# Changing a helical minibinder against a DUF1450 protein

The target was a small DUF1450 domain-containing protein from Clostridiaceae, and the binder was a 94-residue helical minibinder.

Target sequence: MIKVCEHCSNINIEQLKKAVGEDIVQVGCIDKCAAYETEAYGYVDEELVVENNTEEWIKKVSNNIRR

Starting binder: SMIDRIIRLLEKIRKRVNPEIQIRVDKLISMTPHIKKRLNRARRNGAPKAEISRIESQLNNAKIIIIRYGIRIAPTVSNKARSLIIALIKVLLQ

Co-folded model of the target and the binder:
């Protein structure tokens, strides 16, 4: 289960949904507003994952899911 | 309200900056009111003090992010945009 915030995660949510499937992406507040200025961040199975940008975040998470 | 003044200034700045800066400013316009709405809802619903304090800290972090970013871009933008950034920082420091 992937949890990301539309306001603060710095993730392209539509690109994420295309990469990993809409059914496993939950969009909503993750109680981490303003935690990072420019980094992309969100939860994957209750673990906070932080990457430099949306492209690297999606790549990392896509690889983790395919395992 | 202070948040309304912050957003109005960010919107004016957005109109006068390059696309890369616009992306960052749009995030600030989206995130800041979202945190304020969370705070207002928590207070109205009588949420635990720890939860309210956490949301207050997140709002303060958002304000700090805006100040830092404003200082970072100020040398690279037009004189009009810079004046708006200065006004914005003054509002945030009140």
């Amino acid at each position: 289960m992937i949890k990301v915030c539309e306001h603060c995660s710095n993730i392209n949510i539509e690109q994420l949904k295309k990469a990993v499937g809409e059914d496993i992406v939950q969009v909503g507040c993750i109680d981490k507003c303003a935690a990072y200025e420019t980094e992309a961040y969100g939860y994957v199975d209750e673990e906070l994952v932080v990457e430099n940008n949306t492209e690297e975040w999606i790549k990392k998470v896509s690889n983790n899911i395919r395992r | 309200s202070m948040i309304d003044r912050i957003i109005r200034l960010l919107e004016k700045i957005r109109k006068r900056v390059n696309p890369e800066i616009q992306i960052r400013v749009d995030k600030l316009i989206s995130m800041t009111p979202h945190i304020k709405k969370r705070l207002n809802r928590a207070r109205r619903n009588g949420a635990p003090k720890a939860e309210i304090s956490r949301i207050e800290s997140q709002l303060n972090n958002a304000k700090i992010i805006i100040i830092r970013y404003g200082i970072r871009i100020a040398p690279t933008v037009s004189n009009k945009a810079r004046s708006l950034i200065i006004a914005l920082i003054k509002v945030l420091l009140q």

The site lay on the target's loops: H7, C8 and N10, then C29, D31 and the stretch from C33 to T38. It combined cysteines and alanines with exposed backbone and the acidic side chains of D31 and E37, and the binder faced it with helices 2 and 3. All structures and shifts in binding below were computed, not measured.

Each mutant was built on the best design so far, the incumbent, and compared with it. Changes always came in threes, so explanations for any single one are inferences.

## P33K, Q58F and I65Y

Applied to the starting binder, P33K, Q58F and I65Y favored binding in the prediction. On helix 3, I65 had rested against target A34 and E37. Tyrosine kept that packing, extended it to target Y36 and hydrogen-bonded to the A34 backbone, a plausible fit for a ring with a polar tip. F58 gave up glutamine's hydrogen bonds to target D31 but stayed against C33, while position 33, on binder helix 2, made no lasting contact as either residue.

Elsewhere, binder N61 gained a hydrogen bond to the target A34 backbone, and binder R72 lost its salt bridge to target E37. This mutant became the incumbent.

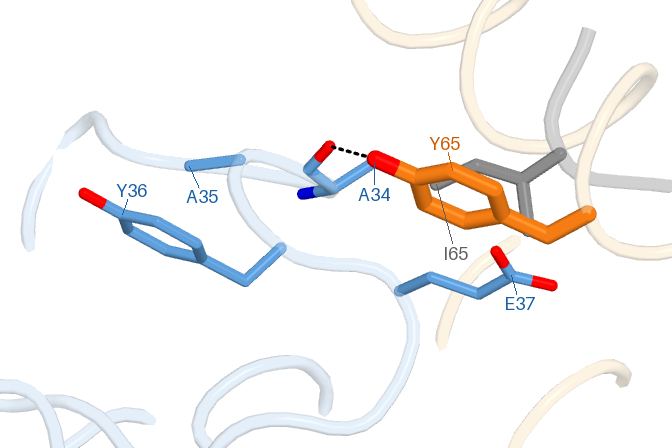
I65Y near target A34, A35, Y36 and E37, with the old side chain gray, the new one orange and target residues blue. Here and below, any dashes link polar atoms that lie close in one sampled model; the text counts only contacts that most of the models share.

## M31L, H34L and F58W

With M31L, H34L and F58W applied, predicted binding fell sharply, and no reliable pose emerged. On helix 2, M31 had lain against target C8 and A34, and H34 against target H7 and C29. Leucine is branched and lacks both methionine's reach and histidine's flat, polar ring, while tryptophan added bulk where F58 had met target C33. Any of these could have spoiled the fit.

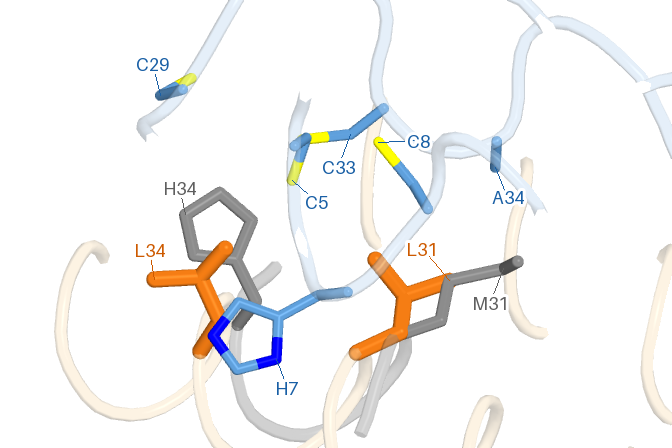
M31L and H34L with target C5, H7, C8, C29, C33 and A34.

## K27Y, S30D and R38K

These helix 2 changes were predicted to be strongly unfavorable for binding. K27 had only grazed target H7 and N10, whereas tyrosine packed against and hydrogen-bonded to C8 and N10. D30 kept serine's hydrogen bond to target H7 and added packing, and K38 kept arginine's contacts with target C29, C33 and D31.

Binder N61 lost its hydrogen bond, but F58, Y65 and R72 all gained interactions. The contacts did not explain so large a drop.

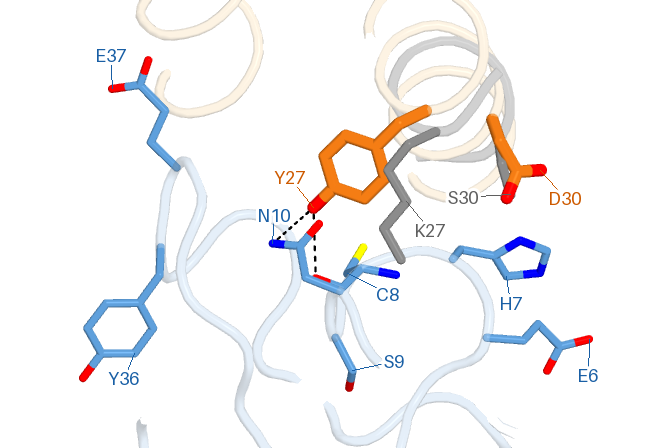
K27Y and S30D with target H7, C8, N10 and nearby residues.

## R24Q, H34F and R54K

R24Q, H34F and R54K heavily disfavored binding in the model, leaving the binder without a dependable placement. R24, on helix 2, had hydrogen-bonded to the target E37 backbone, and R54, on helix 3, had formed a salt bridge with target D31. Glutamine dropped the charge, and lysine kept it with less reach. Phenylalanine offered target H7 and C29 a larger ring without histidine's nitrogens.

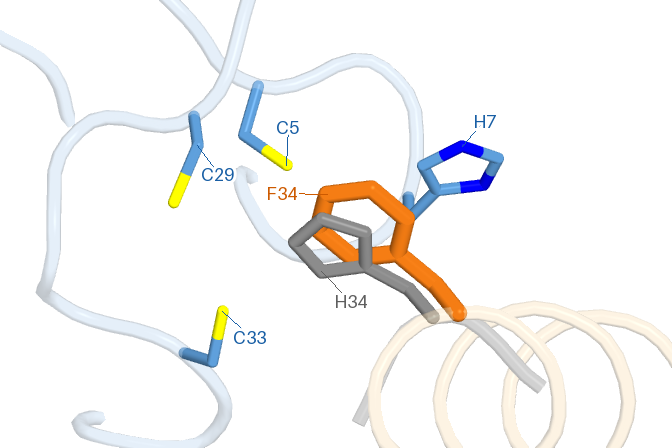
H34F with target C5, H7, C29 and C33.

## M31Q, A62L and Y65V

When M31Q, A62L and Y65V went in, expected binding dropped steeply, with no trustworthy complex. All three positions had been near target A34. Glutamine put an amide in methionine's nonpolar contact, leucine added bulk where helix 3's A62 had just brushed the target, and valine removed tyrosine's ring and hydroxyl.

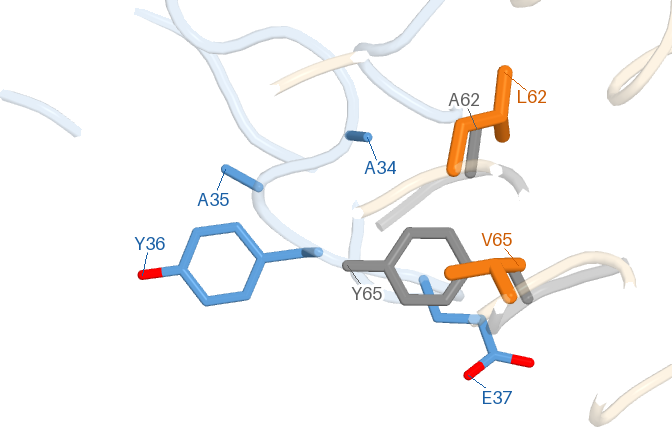
Y65V and A62L with target A34, A35, Y36 and E37.

## I35A, R38Y and Y65M

This set was highly unfavorable for predicted binding, and the pose became uncertain. I35, on helix 2, had packed against target C33, and alanine cut away most of that side chain. R38 had both covered target C29 and C33 and paired with D31, a double role that neutral tyrosine could not fill. M65 had no hydroxyl to offer the target backbone.

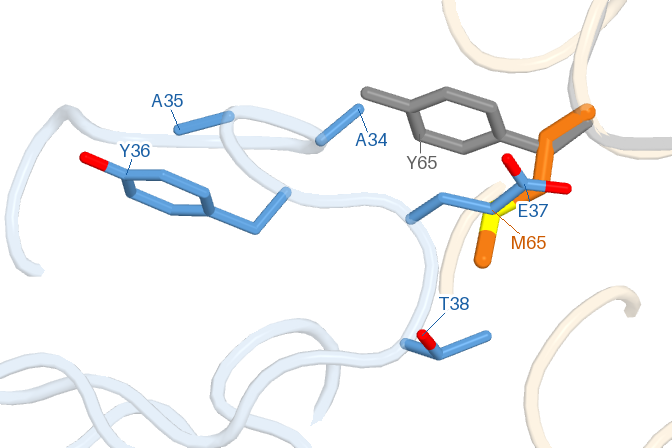
Y65M, laid onto the incumbent's pose, with target A34 through T38.

## K27M, S30H and Y65N

Applied to the incumbent, K27M, S30H and Y65N strongly disfavored modelled binding. No convincing pose was found. Methionine removed a charge near target H7 and N10, and histidine put a ring where little S30 had hydrogen-bonded to H7. Asparagine at 65 could still donate hydrogen bonds, but was probably too short to cover tyrosine's patch.

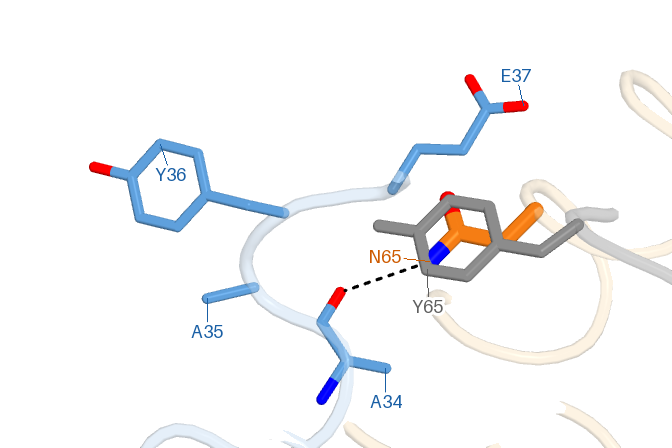
Y65N with target A34, A35, Y36 and E37.

## R24Y, R54H and F58L

With these changes, computed binding went far down and the binder's position was unresolved. The arginines that had reached target E37 and D31 both became shorter, largely neutral rings, which may have suited the acidic site poorly. Leucine also replaced the aromatic face against target C33.

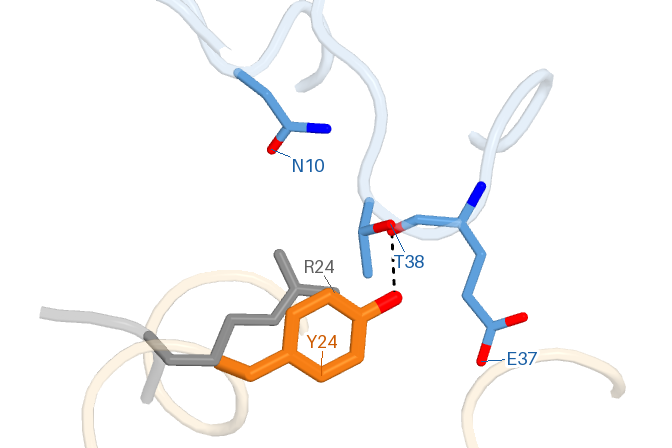
R24Y with target N10, E37 and T38.

## K27E, S30Y and H34I

K27E, S30Y and H34I were very unfavorable in the binding prediction, which gave no credible pose. All three positions had faced target H7. The changes reversed a charge, swapped a small hydrogen-bonding side chain for a bulky one, and replaced a flat ring with a β-branched residue.

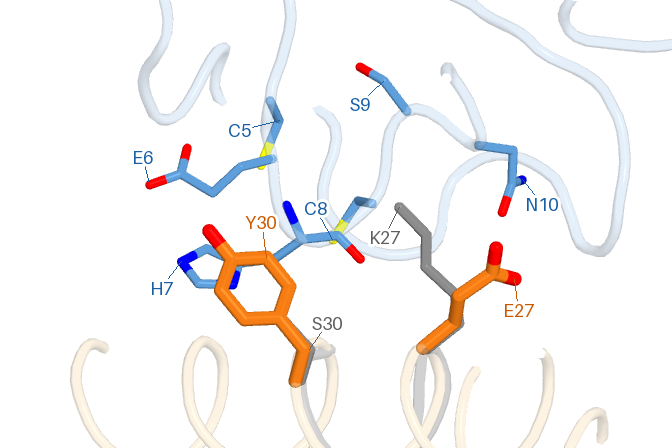
S30Y and K27E, laid onto the incumbent's pose, with target C5 through N10.

## F58H, N61L and Y65F

These helix 3 changes disfavored predicted binding. H58 still packed against target C33 and also touched D31. L61 traded asparagine's hydrogen bond to the target A34 backbone for simple packing. F65 covered target A34, Y36 and E37 as tyrosine had, but lost its own bond to that backbone. Leaving the A34 backbone without these polar partners was a plausible cost, though neither change was tested alone.

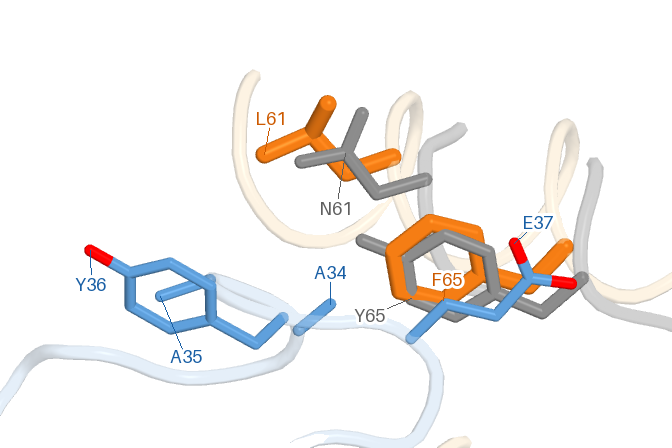
Y65F and N61L with target A34, A35, Y36 and E37.

## R24N, H34N and Y65L

Once R24N, H34N and Y65L were applied, modelled binding plunged, and the complex could not be placed reliably. N24 lacked arginine's reach toward target E37, N34 kept polarity but lost the ring against target H7 and C29, and leucine could not replace tyrosine's backbone hydrogen bond.

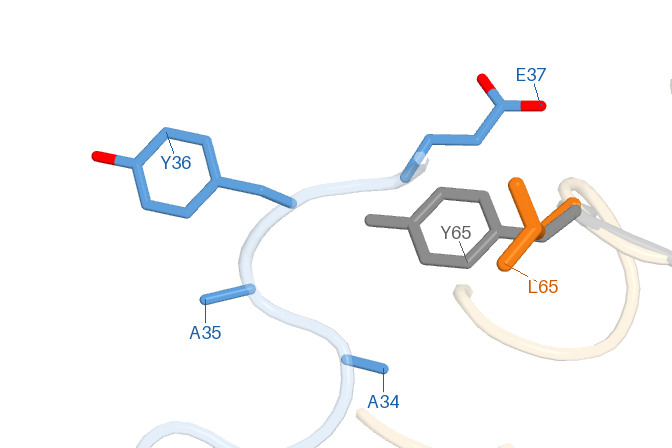
Y65L, laid onto the incumbent's pose, with target A34, A35, Y36 and E37.

## R24H, K27E and I35M

This combination was computed to be severely unfavorable for binding, again without a settled pose. The first two changes made helix 2 markedly less positive near target E37, which could have weakened the attraction. Methionine kept position 35 hydrophobic but presented a different, more flexible shape to target C33.

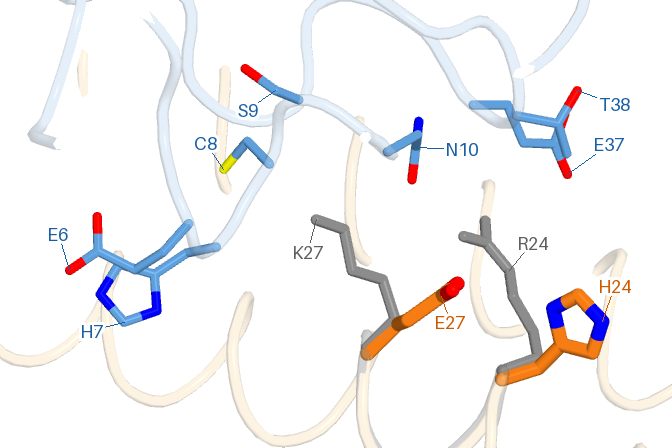
K27E and R24H, laid onto the incumbent's pose, with target H7, N10, E37, T38 and nearby residues.

## R24Q, F58Q and Y65I

On the incumbent, R24Q, F58Q and Y65I disfavored binding in the calculation. The last two restored starting residues. Q58 recovered its hydrogen bonds to target D31, while I65 lost the packing against target Y36 and the bond to the A34 backbone. Q24 made no stable contact, and binder N61 lost its hydrogen bond.

Binder R72 paired with target E37 again and R54 added packing on D31, but these gains apparently did not make up the difference.

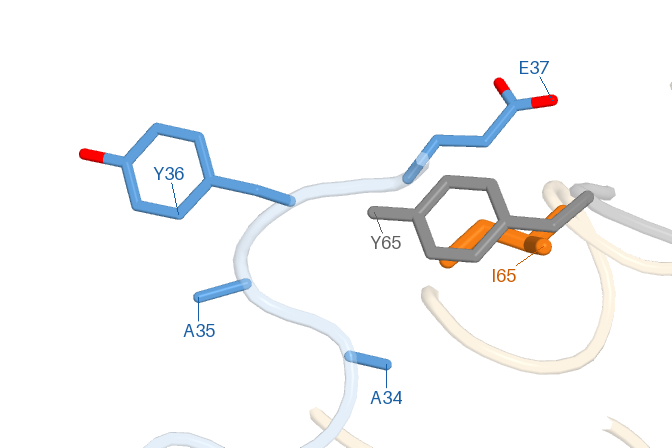
Y65I with target A34, A35, Y36 and E37.

## R24K, K27R and R54Q

With R24K, K27R and R54Q in place, predicted binding went down. R27 did much more than lysine had, packing against target N10 and hydrogen-bonding to the backbone of C8, Y36 and E37. However, K24 no longer held the target, and Q54 only skimmed D31 where arginine had formed a salt bridge. Those losses may have masked a useful change at 27.

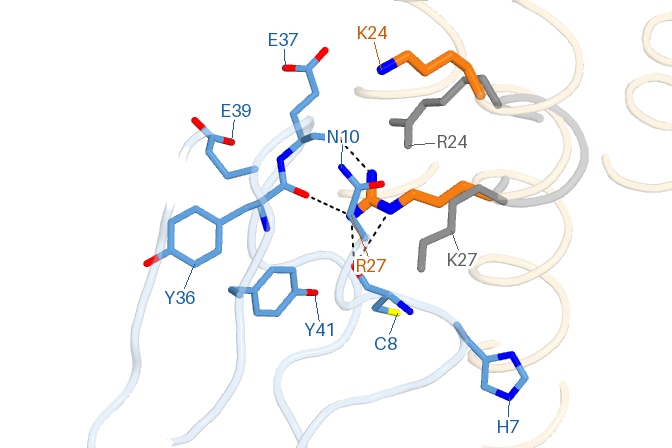
K27R and R24K with target C8, N10, Y36, E37 and nearby residues.

## M31T, R41D and R54S

M31T, R41D and R54S were deeply unfavorable for expected binding and yielded no firm pose. Threonine shortened the side chain against target C8 and A34, and serine could not form a salt bridge with target D31. R41, on helix 2, had made no persistent contact, though reversing its charge could still have mattered near an acidic site.

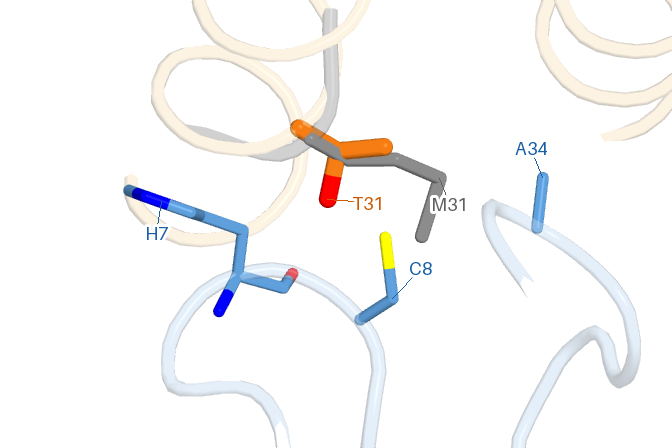
M31T, laid onto the incumbent's pose, with target H7, C8 and A34.

## R54S, F58Q and Y65I

Added to the incumbent, R54S, F58Q and Y65I disfavored computed binding. S54 hardly reached target D31, although Q58 hydrogen-bonded to D31 and the C33 backbone. I65 again gave up target Y36 and the A34 backbone bond, and binder N61 let go too. A pose survived here, so losing the R54 salt bridge did not always abolish it.

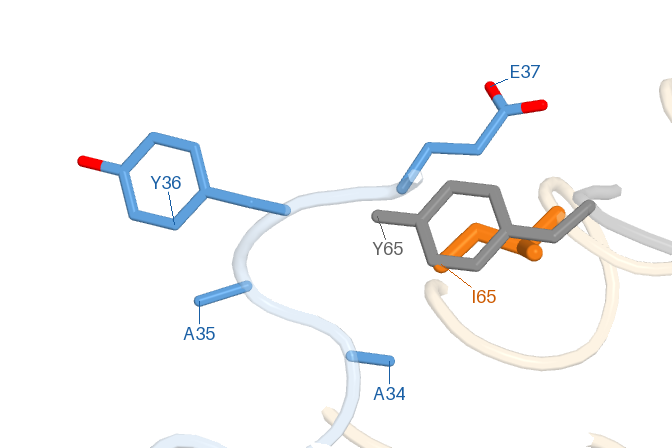
Y65I with target A34, A35, Y36 and E37.

## H34I, R54H and N61M

When these changes were made, predicted binding fell a long way, with no well-defined complex. They removed the ring against target H7 and C29, the arginine paired with D31, and the amide bonded to the A34 backbone. Every mutant so far that replaced binder H34 had lost its pose, hinting that histidine's shape and polarity mattered together.

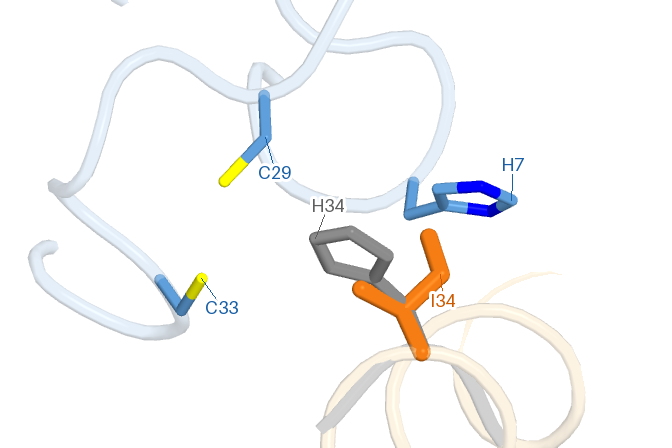
H34I, laid onto the incumbent's pose, with target H7, C29 and C33.

## L28N, N79S and L92A

L28N, N79S and L92A were favorable for predicted binding. Position 28, on helix 2, and positions 79 and 92, on helix 4, had no sustained target contact before or after.

The differences appeared elsewhere. Binder R24 exchanged its bond to the target E37 backbone for a salt bridge with the side chain, K27 gained hydrogen bonds to target N10 and the E37 backbone, and N61 lost its bond to target A34. The helices may have settled differently, but the contacts did not reveal which change was responsible. This mutant became the incumbent.

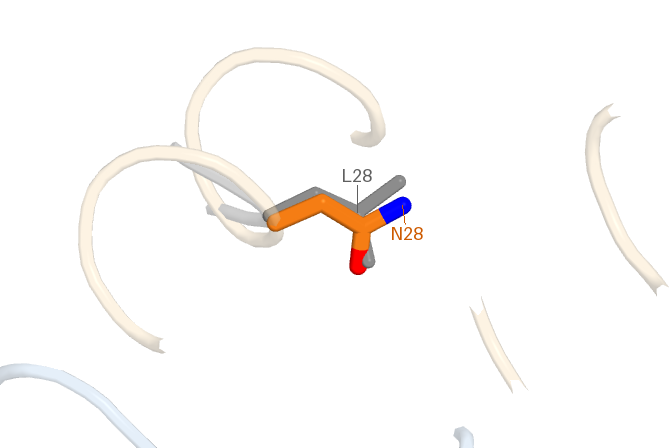
L28N, with no target residue close enough to be drawn.

## H34K, I35V and Y65R

Applied to the new incumbent, H34K, I35V and Y65R strongly disfavored binding in the prediction, and no secure pose remained. Lysine replaced the ring against target H7 and C29, and valine trimmed the side chain against C33. Arginine displaced a tyrosine that by now hydrogen-bonded to the backbone of both target A34 and A35. Extra positive charge was apparently no substitute for those fits.

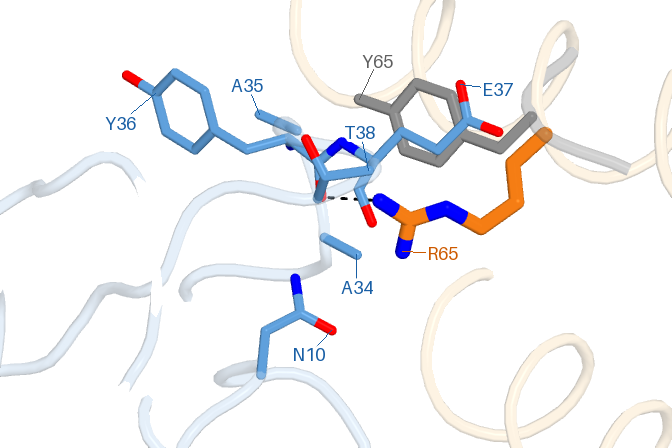
Y65R with target N10 and A34 through T38.

## What this target wants from a binder

The best design carried P33K, Q58F and I65Y together with L28N, N79S and L92A. Its predicted binding was far better than the starting binder's, and its interface was modelled with confidence.

Final binder: SMIDRIIRLLEKIRKRVNPEIQIRVDKNISMTKHIKKRLNRARRNGAPKAEISRIESFLNNAKIYIIRYGIRIAPTVSSKARSLIIALIKVALQ

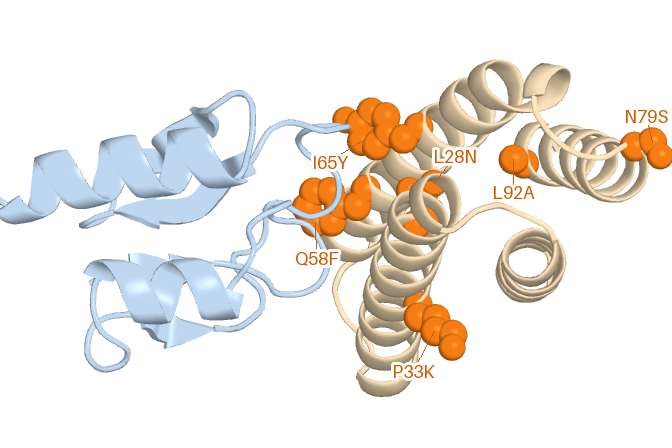
The final complex, with the target pale blue, the binder pale orange and side chains that differ from the start as orange spheres.

The predictions favored close packing over the target's cysteines: binder M31 against target C8 and A34, H34 against H7 and C29, and I35 and F58 against C33. Every mutant that replaced M31, H34 or I35 lost its pose, even with conservative choices, although other changes always came along.

At binder position 65, they favored tyrosine, whose ring covered target A34, Y36 and E37 and whose hydroxyl could reach the loop backbone. Around that packing, they favored long, positive side chains, with binder R38 and R54 pairing with target D31, and R24 and R68 with target E37. Binder K27 and the small S30 supplied hydrogen bonds to target N10 and H7, respectively.

The predictions argued against combinations that stripped those arginines, put acids or bulky rings at binder positions 27 and 30, reshaped the central packing or gave up the tyrosine. Extra contacts alone did not ensure better predicted binding, and positions away from the interface were worth exploring too.